# Designing an antibody Fv against an Mrr domain protein

The target was the restriction endonuclease type IV Mrr domain-containing protein.

Target sequence: MTDETNSFQRIGSESNSKVGKNFELNAQKFFKSIGIHLALNLKVPVGVTSEKKDHAFDLGNEQEKIIVECKSHKWTTGGNVPSAKLTVWNEAMYYFLVAPDNFRKIMFVLKDTNEKTTETLAEYYFRRYSHLIPSNVEFWEYNESLDYAQRIR

Starting heavy (HC) and light (LC) chains, each numbered sequentially: VH: QVQLVQSGAEVKKPGASVKVSCKASGYNFTSYLMHWVRQAPGQRLEWMGWIFLGNGSTRYSQKFQDRVTITRDTSTTTAYMELSSLRSEDTAVYYCALNSVFSPNRSLMIWGQGTMVTVSS VL: DIVMTQSPDSLAVSLGERATINCKSSQSLYKPSIQENYLAWYQQKPGQPPNLLIYWASERASGVPDRFSGSGSGTDFTLTISSLQAEDVAVYYCHQSYDDTITFGGGTKVEIK

Predicted starting complex, target first:
Amino acid sequence: MTDETNSFQRIGSESNSKVGKNFELNAQKFFKSIGIHLALNLKVPVGVTSEKKDHAFDLGNEQEKIIVECKSHKWTTGGNVPSAKLTVWNEAMYYFLVAPDNFRKIMFVLKDTNEKTTETLAEYYFRRYSHLIPSNVEFWEYNESLDYAQRIR
Amino acid sequence: QVQLVQSGAEVKKPGASVKVSCKASGYNFTSYLMHWVRQAPGQRLEWMGWIFLGNGSTRYSQKFQDRVTITRDTSTTTAYMELSSLRSEDTAVYYCALNSVFSPNRSLMIWGQGTMVTVSS
Amino acid sequence: DIVMTQSPDSLAVSLGERATINCKSSQSLYKPSIQENYLAWYQQKPGQPPNLLIYWASERASGVPDRFSGSGSGTDFTLTISSLQAEDVAVYYCHQSYDDTITFGGGTKVEIK
């Protein structure tokens, strides 16, 4: 983490990891700017049975009972649905579903507009997968060009 | 709840500039987009732009982008709208208004009382 | 820019009667992804700032009397005051927030006949 040599040793596979980590830091900075202080990798016990195991949410605050999942996915190069990436969003919805109900649950996603349809990836996800989204999960879109996020659901 | 109090009425000559302040009281100043909207006597409401109070990012209407500057000071919970190269048609009441980044409906729930700016030759 | 057109420009209605105000946008304000329209209505009384009445085309803001209702979707929207009261004399504005910019309608002045 403060290791100077390790920050770039994962360049091949870490390209996606570095993009995801930078997005988490952008989310943390944004929430700080509106008075919400979040730590990276908040572990919260989750499960459908009485036996719980920790899941590390991308951001969170144990005292304020906030958990955040960050997704920086985009439409594919041809403007097609990134199906494999959206299964990761479904996974996040499941972890939110089985996390304690007293947590505020935030899905923080990159605003990425399809050039052909003008639909954002989050808007597509809602249209296609609304039946998988727990009612208490907030969605926020981060606008890179304007450097702010807005709750959209 | 947040309340907005604007600076007092101004009389300006053509070619001058005006800077209207909007002071917020309450909490969560930084969690709002602050919009500036003007209304000439007997005319429609006209949107000028917004500022995200969290980091100062701005968006201006195309009509005003060359003449308007919106800024904020988080330490005094105050925002400012400056309009330059004033013309007589800039005579209007200028409002600040807020929409919360927490609210998905994007409505302007909180409005300042308005500041009358008169531009007369 | 999304153009918002209101009609009529002015309207005189007897106390207790229905007032109907129309608003048309140059493009759809409907987002299928959230099943809502980014259309709001504001009431402005003389010498006062606007006051939010309706958001998402049909949802009343907190404290707004039941006689105010909004309807419509896509490009055509209506504000209805089911039984006009004296305090409803005002100018009414529709407002779109579909993208990161905002446009207001031209306003409709409602008076007592």

All structures and outcomes here were computed predictions, not laboratory measurements.

## Variant 1

Against the target, the HC L33I + HC S103W + LC S33Y + LC I34E variant was predicted to perform worse than the starting design. Both new HC residues kept the old contacts, and both new LC residues packed against target I152. HC V101 also reached target F30, while LC K31 lost its packing with target E123. These contacts did not clearly explain the decline.

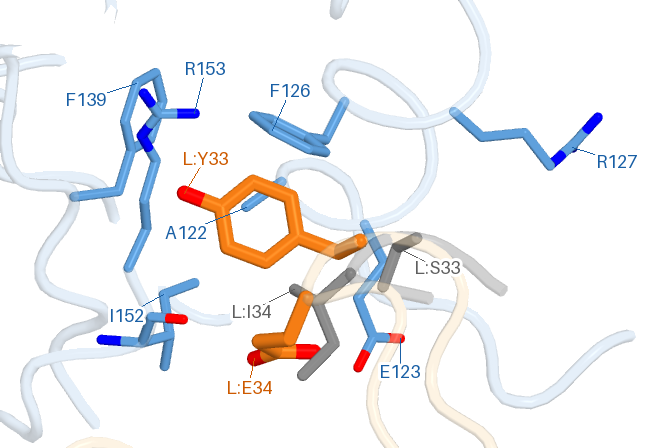
LC S33Y + LC I34E near target E123, F126 and I152, with old side chains gray, new ones orange and target residues blue. Dashes in these pictures mark polar contacts in a single prediction; only those that persist from model to model count as bonds in the text.

## Variant 2

Upon HC S31R + LC D100F, the complex was predicted to form less readily. The arginine touched target I34, as serine had, while the phenylalanine in CDR-L3 traded target L146 for Y148. Either change could have been responsible.

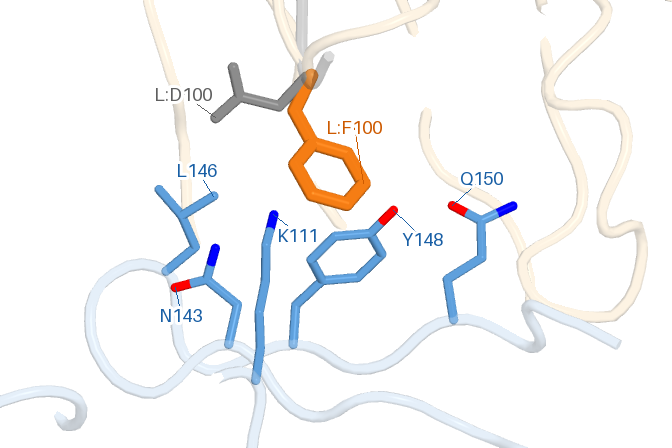
LC D100F near target K111, L146 and Y148.

## Variant 3

Predicted affinity following HC V101Y turned out far lower. In CDR-H3, valine had rested against target I34 and W140 while its backbone hydrogen-bonded to target Q150 and R151. Tyrosine kept W140 and reached target Y148, but lost I34 and both bonds, and neighboring contacts shifted. The ring was probably too large to fit without displacing the loop.

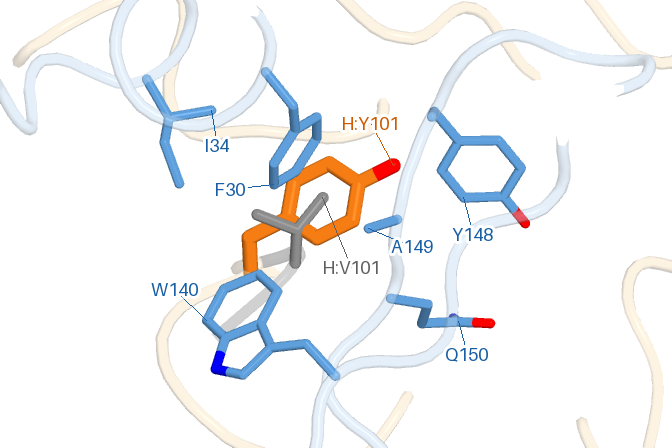
HC V101Y among target I34, W140, Y148 and Q150.

## Variant 4

Grafting HC G54L onto the starting design greatly loosened its predicted grip. This CDR-H2 glycine had only grazed target S33, and the variant could not be placed reliably on the target. The loop may have needed glycine's small size or backbone freedom.

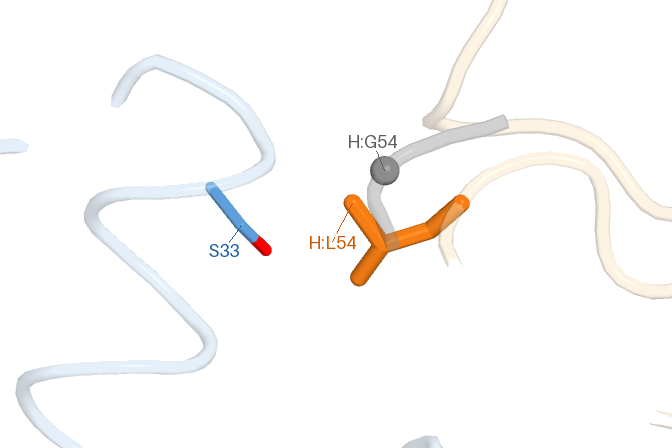
HC G54L beside target S33.

## Variant 5

The HC T30S + HC L33Y + HC F102Y + LC S33R variant was predicted to perform far worse than the starting design. The original residues had contacted a broad surface, including target I34, F126, W140 and Y148. With no dependable model of the new complex, the cause remained unclear.

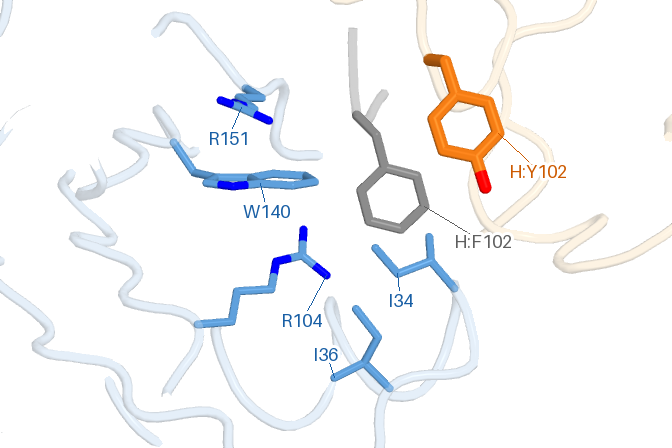
HC F102Y, laid onto the earlier design's pose, near target I34, R104 and W140.

## Variant 6

Upon HC S31P + HC P104E, the complex was predicted to form about as readily, and neither change was kept. HC position 31 still touched target I34. The glutamate in CDR-H3 gave up proline's contact with target I152 for a salt bridge to R151 and packing against R153. Pairing opposite charges thus brought no net benefit in this combination.

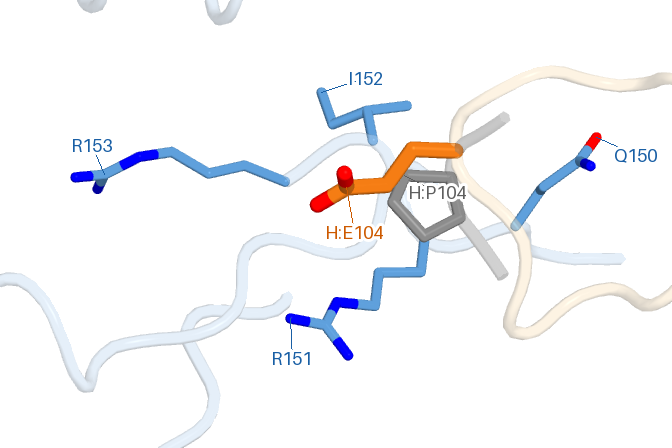
HC P104E beside target R151, I152 and R153.

## Variant 7

Computed affinity following LC D100N was essentially unchanged, so aspartate stayed. It had packed against target L146, whereas asparagine only brushed target K111, N143 and L146. Neither that packing nor the aspartate's charge appeared to contribute much.

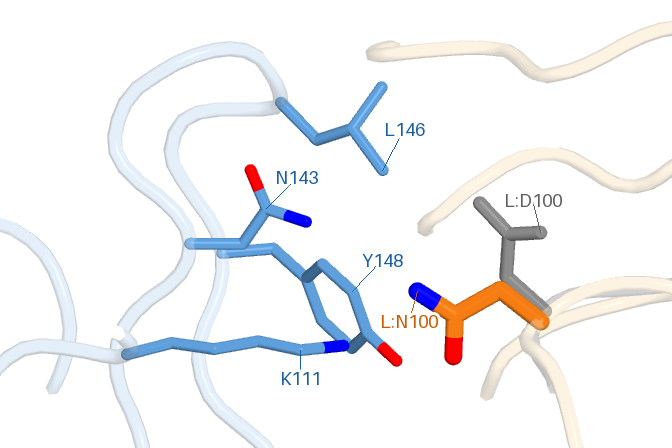
LC D100N near target K111, N143 and L146.

## Variant 8

Grafting HC S31Y + HC F52Y onto the starting design loosened its modelled grip. HC Y31 added a hydrogen bond to the backbone of target I34, but HC Y52 lost contact with that residue, and HC N55 lost a bond to target D147. A hydroxyl at HC position 52 may have suited the nonpolar patch poorly, although it was not tested alone.

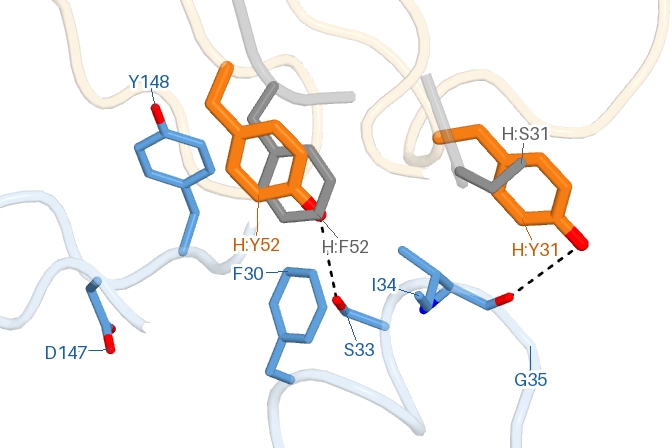
HC S31Y + HC F52Y near target F30, I34 and Y148.

## Variant 9

The HC S57L variant was predicted to perform far worse than the starting design. Serine in CDR-H2 had hydrogen-bonded to the backbone of target L146. Leucine instead lay against target L146 and Y148, while HC N55 lost a bond to D147 and LC D100 lost its packing with L146. A small polar side chain apparently served this site better than added hydrophobic surface.

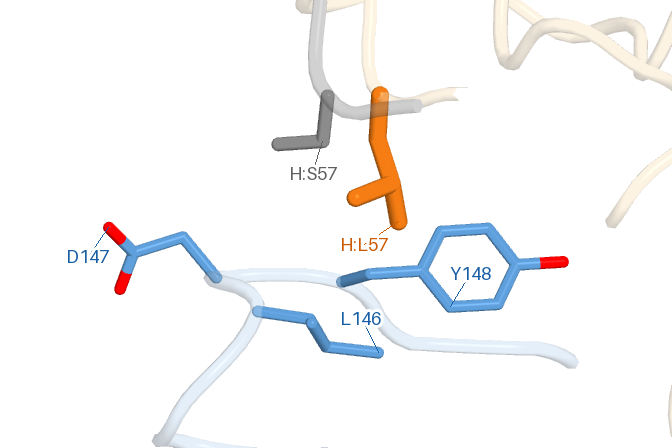
HC S57L beside target L146, D147 and Y148.

## Variant 10

Upon HC L33E + HC R59F + HC S100G + LC S33K, the complex was predicted to form much less readily. The replaced residues had contacted target Y148, L146, Q150, E123 and F126, and no trustworthy arrangement emerged for the variant. Placing a charge against the ring of Y148 was one possible cost among several.

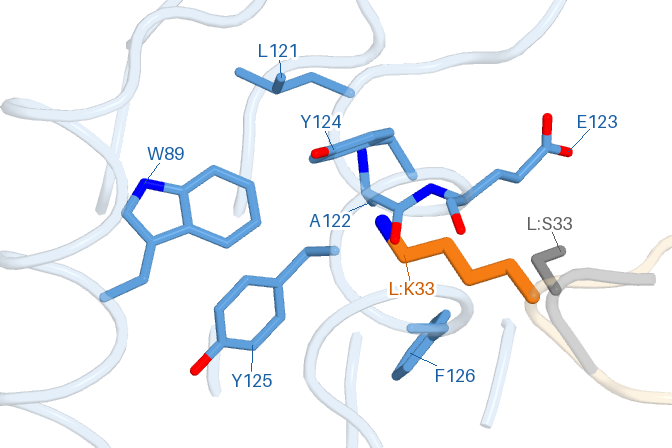
LC S33K, laid onto the earlier design's pose, near target E123 and F126.

## Variant 11

Predicted affinity following HC V101I + HC P104V turned out higher, making this the best design so far. Isoleucine kept target I34, W140 and the backbone bond to R151, and added packing against F30 and Q150. HC V104 spread from target I152 onto R151 and R153. HC S57 and LC S33 gained bonds to the target backbone, although others, including those to Q150, disappeared.

Isoleucine, only one carbon larger than valine, plausibly filled space that tyrosine had overcrowded, but the two changes shared the credit.

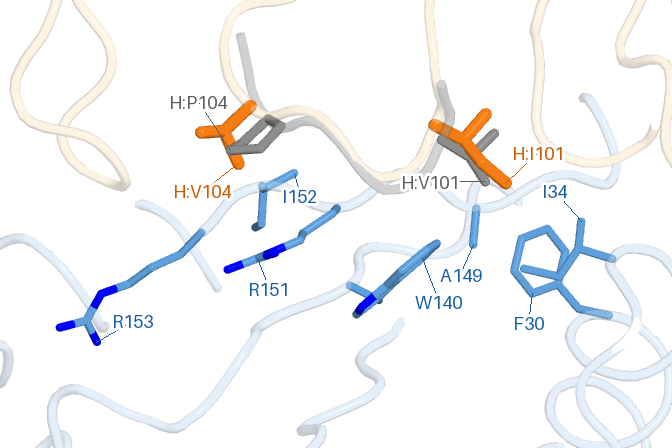
HC V101I + HC P104V near target F30, W140, R151 and I152.

## Variant 12

Grafting HC L33F + HC S57Y + HC S103A + LC I34V onto the best design so far greatly loosened its predicted grip. HC F33 added contact with target Q150, and the last two changes involved only marginal contacts. HC Y57 replaced hydrogen bonds to the backbone of target L146 and D147 with packing. Its resemblance to HC S57L made it the likeliest cause.

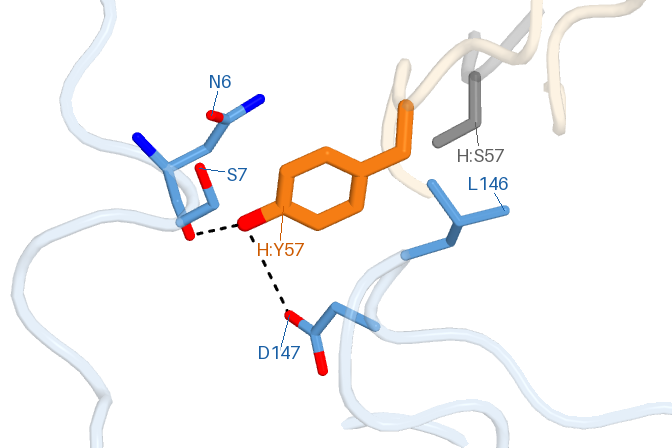
HC S57Y beside target L146 and D147.

## Variant 13

The HC N55F + HC S100I + HC R106I + LC D99Y variant was predicted to perform far worse than the best design so far. HC F55 gained packing around target F30 but lost the bond to the D147 backbone. Both isoleucines lay near target Q150, and LC Y99 gave up a salt bridge with target K111. Extra packing seemingly could not repay the lost polar interactions.

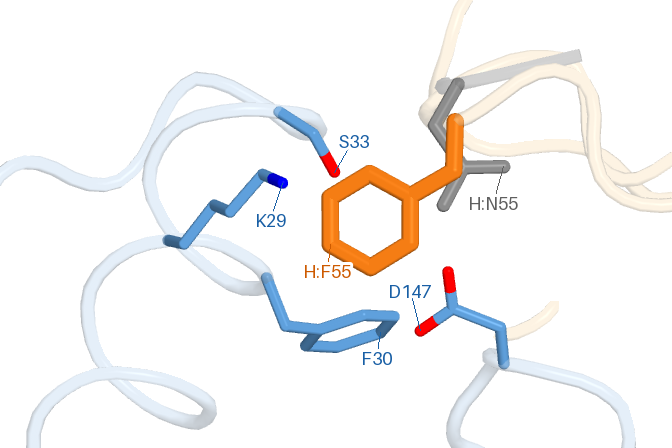
HC N55F among target K29, F30, S33 and D147.

## Variant 14

Upon HC F102Q, the complex was predicted to form more readily, and the change was carried forward. Phenylalanine had lain against target I34, I36 and W140. Glutamine kept only W140 of these but hydrogen-bonded to target R104, while HC T30 regained its bond to the target S33 backbone. Although the site looked hydrophobic, the nearby arginine probably favored an amide partner.

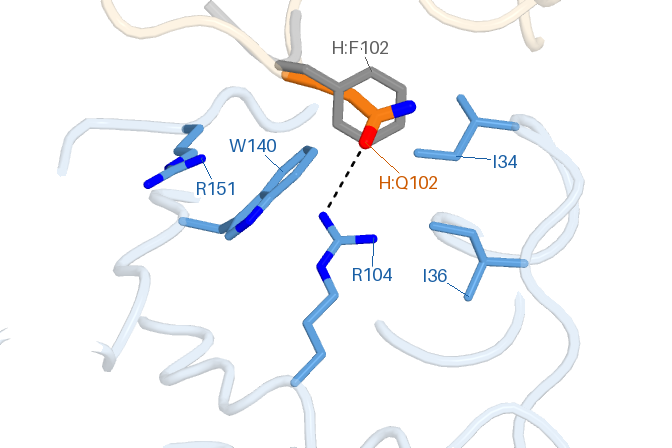
HC F102Q near target I36, R104 and W140.

## Variant 15

Computed affinity following HC F52L + LC P32V + LC Q35R + LC D100E turned out higher, and all four changes were kept. HC L52 retained target F30 and I34 but released Y148, which HC I101 now touched. LC V32 preserved contact with target R127, and LC R35 only skimmed target S130.

LC E100 kept target L146 and added a salt bridge to K111, a hydrogen bond to N143 and packing against Y148. Glutamate's extra length may have supplied reach that aspartate and asparagine lacked, though its effect was not isolated.

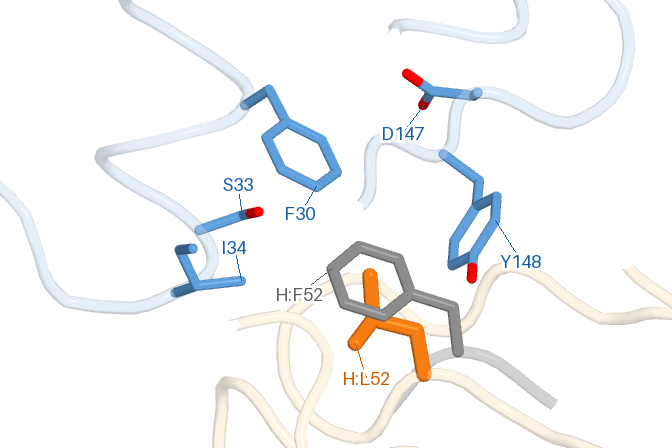
HC F52L near target F30, I34 and Y148.

## Variant 16

Grafting HC S31N + HC S57P + HC R106F + LC S33L onto the best design so far loosened its expected grip. HC N31 and HC F106 maintained the old contacts. However, HC P57 lost the bonds to the backbone of target L146 and D147, LC L33 lost the one to target I152, and LC E100 parted from target N143 and L146. Removing those two serine hydroxyls plausibly contributed.

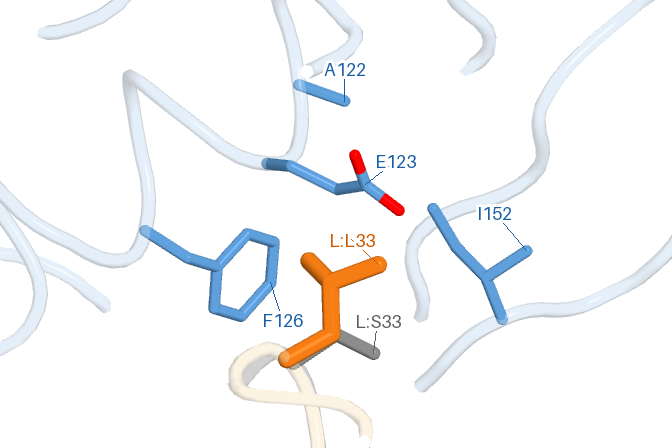
LC S33L near target E123, F126 and I152.

## Variant 17

The LC E59T variant was predicted to perform on par with the best design so far and was not kept. Neither residue at this CDR-L2 position made lasting contact with the target, consistent with the neutral result.

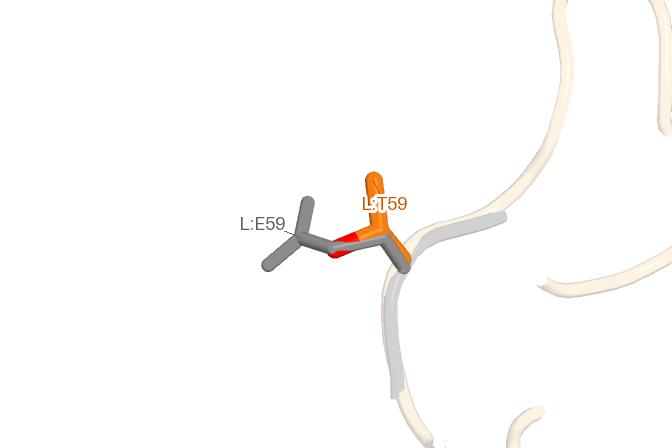
LC E59T, with no target residue close enough to be drawn.

## The final design

Variant 15 was the best overall, with a confidently modelled interface and far better predicted binding than the start. It carried HC F52L + HC V101I + HC F102Q + HC P104V + LC P32V + LC Q35R + LC D100E.

Final sequences: VH: QVQLVQSGAEVKKPGASVKVSCKASGYNFTSYLMHWVRQAPGQRLEWMGWILLGNGSTRYSQKFQDRVTITRDTSTTTAYMELSSLRSEDTAVYYCALNSIQSVNRSLMIWGQGTMVTVSS VL: DIVMTQSPDSLAVSLGERATINCKSSQSLYKVSIRENYLAWYQQKPGQPPNLLIYWASERASGVPDRFSGSGSGTDFTLTISSLQAEDVAVYYCHQSYDETITFGGGTKVEIK

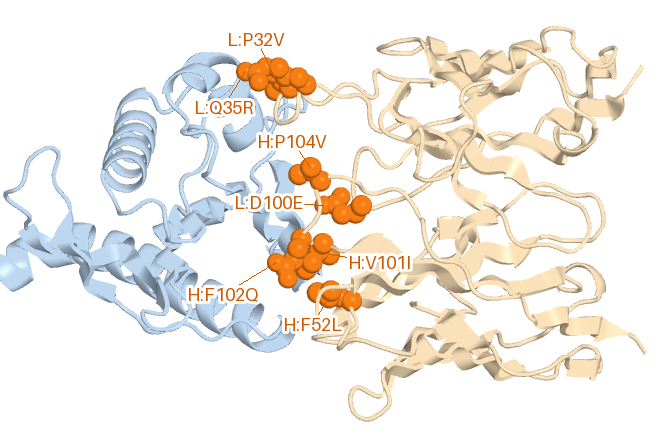
The final complex, with the target pale blue, the binder pale orange and changed side chains as orange spheres.

## What this target wants from a binder

The predictions favored medium-sized aliphatic side chains at the center: HC I101 and HC L52 against target F30 and I34, and HC V104 along target R151 to R153. Around them, they favored polar partners: HC Q102 for target R104, acidic LC D99 and LC E100 for target K111, and HC N55, HC S57 and LC S33 for the target backbone. Of the retained changes, only HC F102Q was tested alone.

The clearest changes to avoid were tyrosine at HC 101, leucine at HC 54 and bulk in place of the HC 57 hydroxyl. Replacing HC L33 or LC S33 also always accompanied weaker predicted binding, though only in combinations. Overall, the predictions disfavored bulky side chains that gained packing at the expense of hydrogen bonds to the target backbone.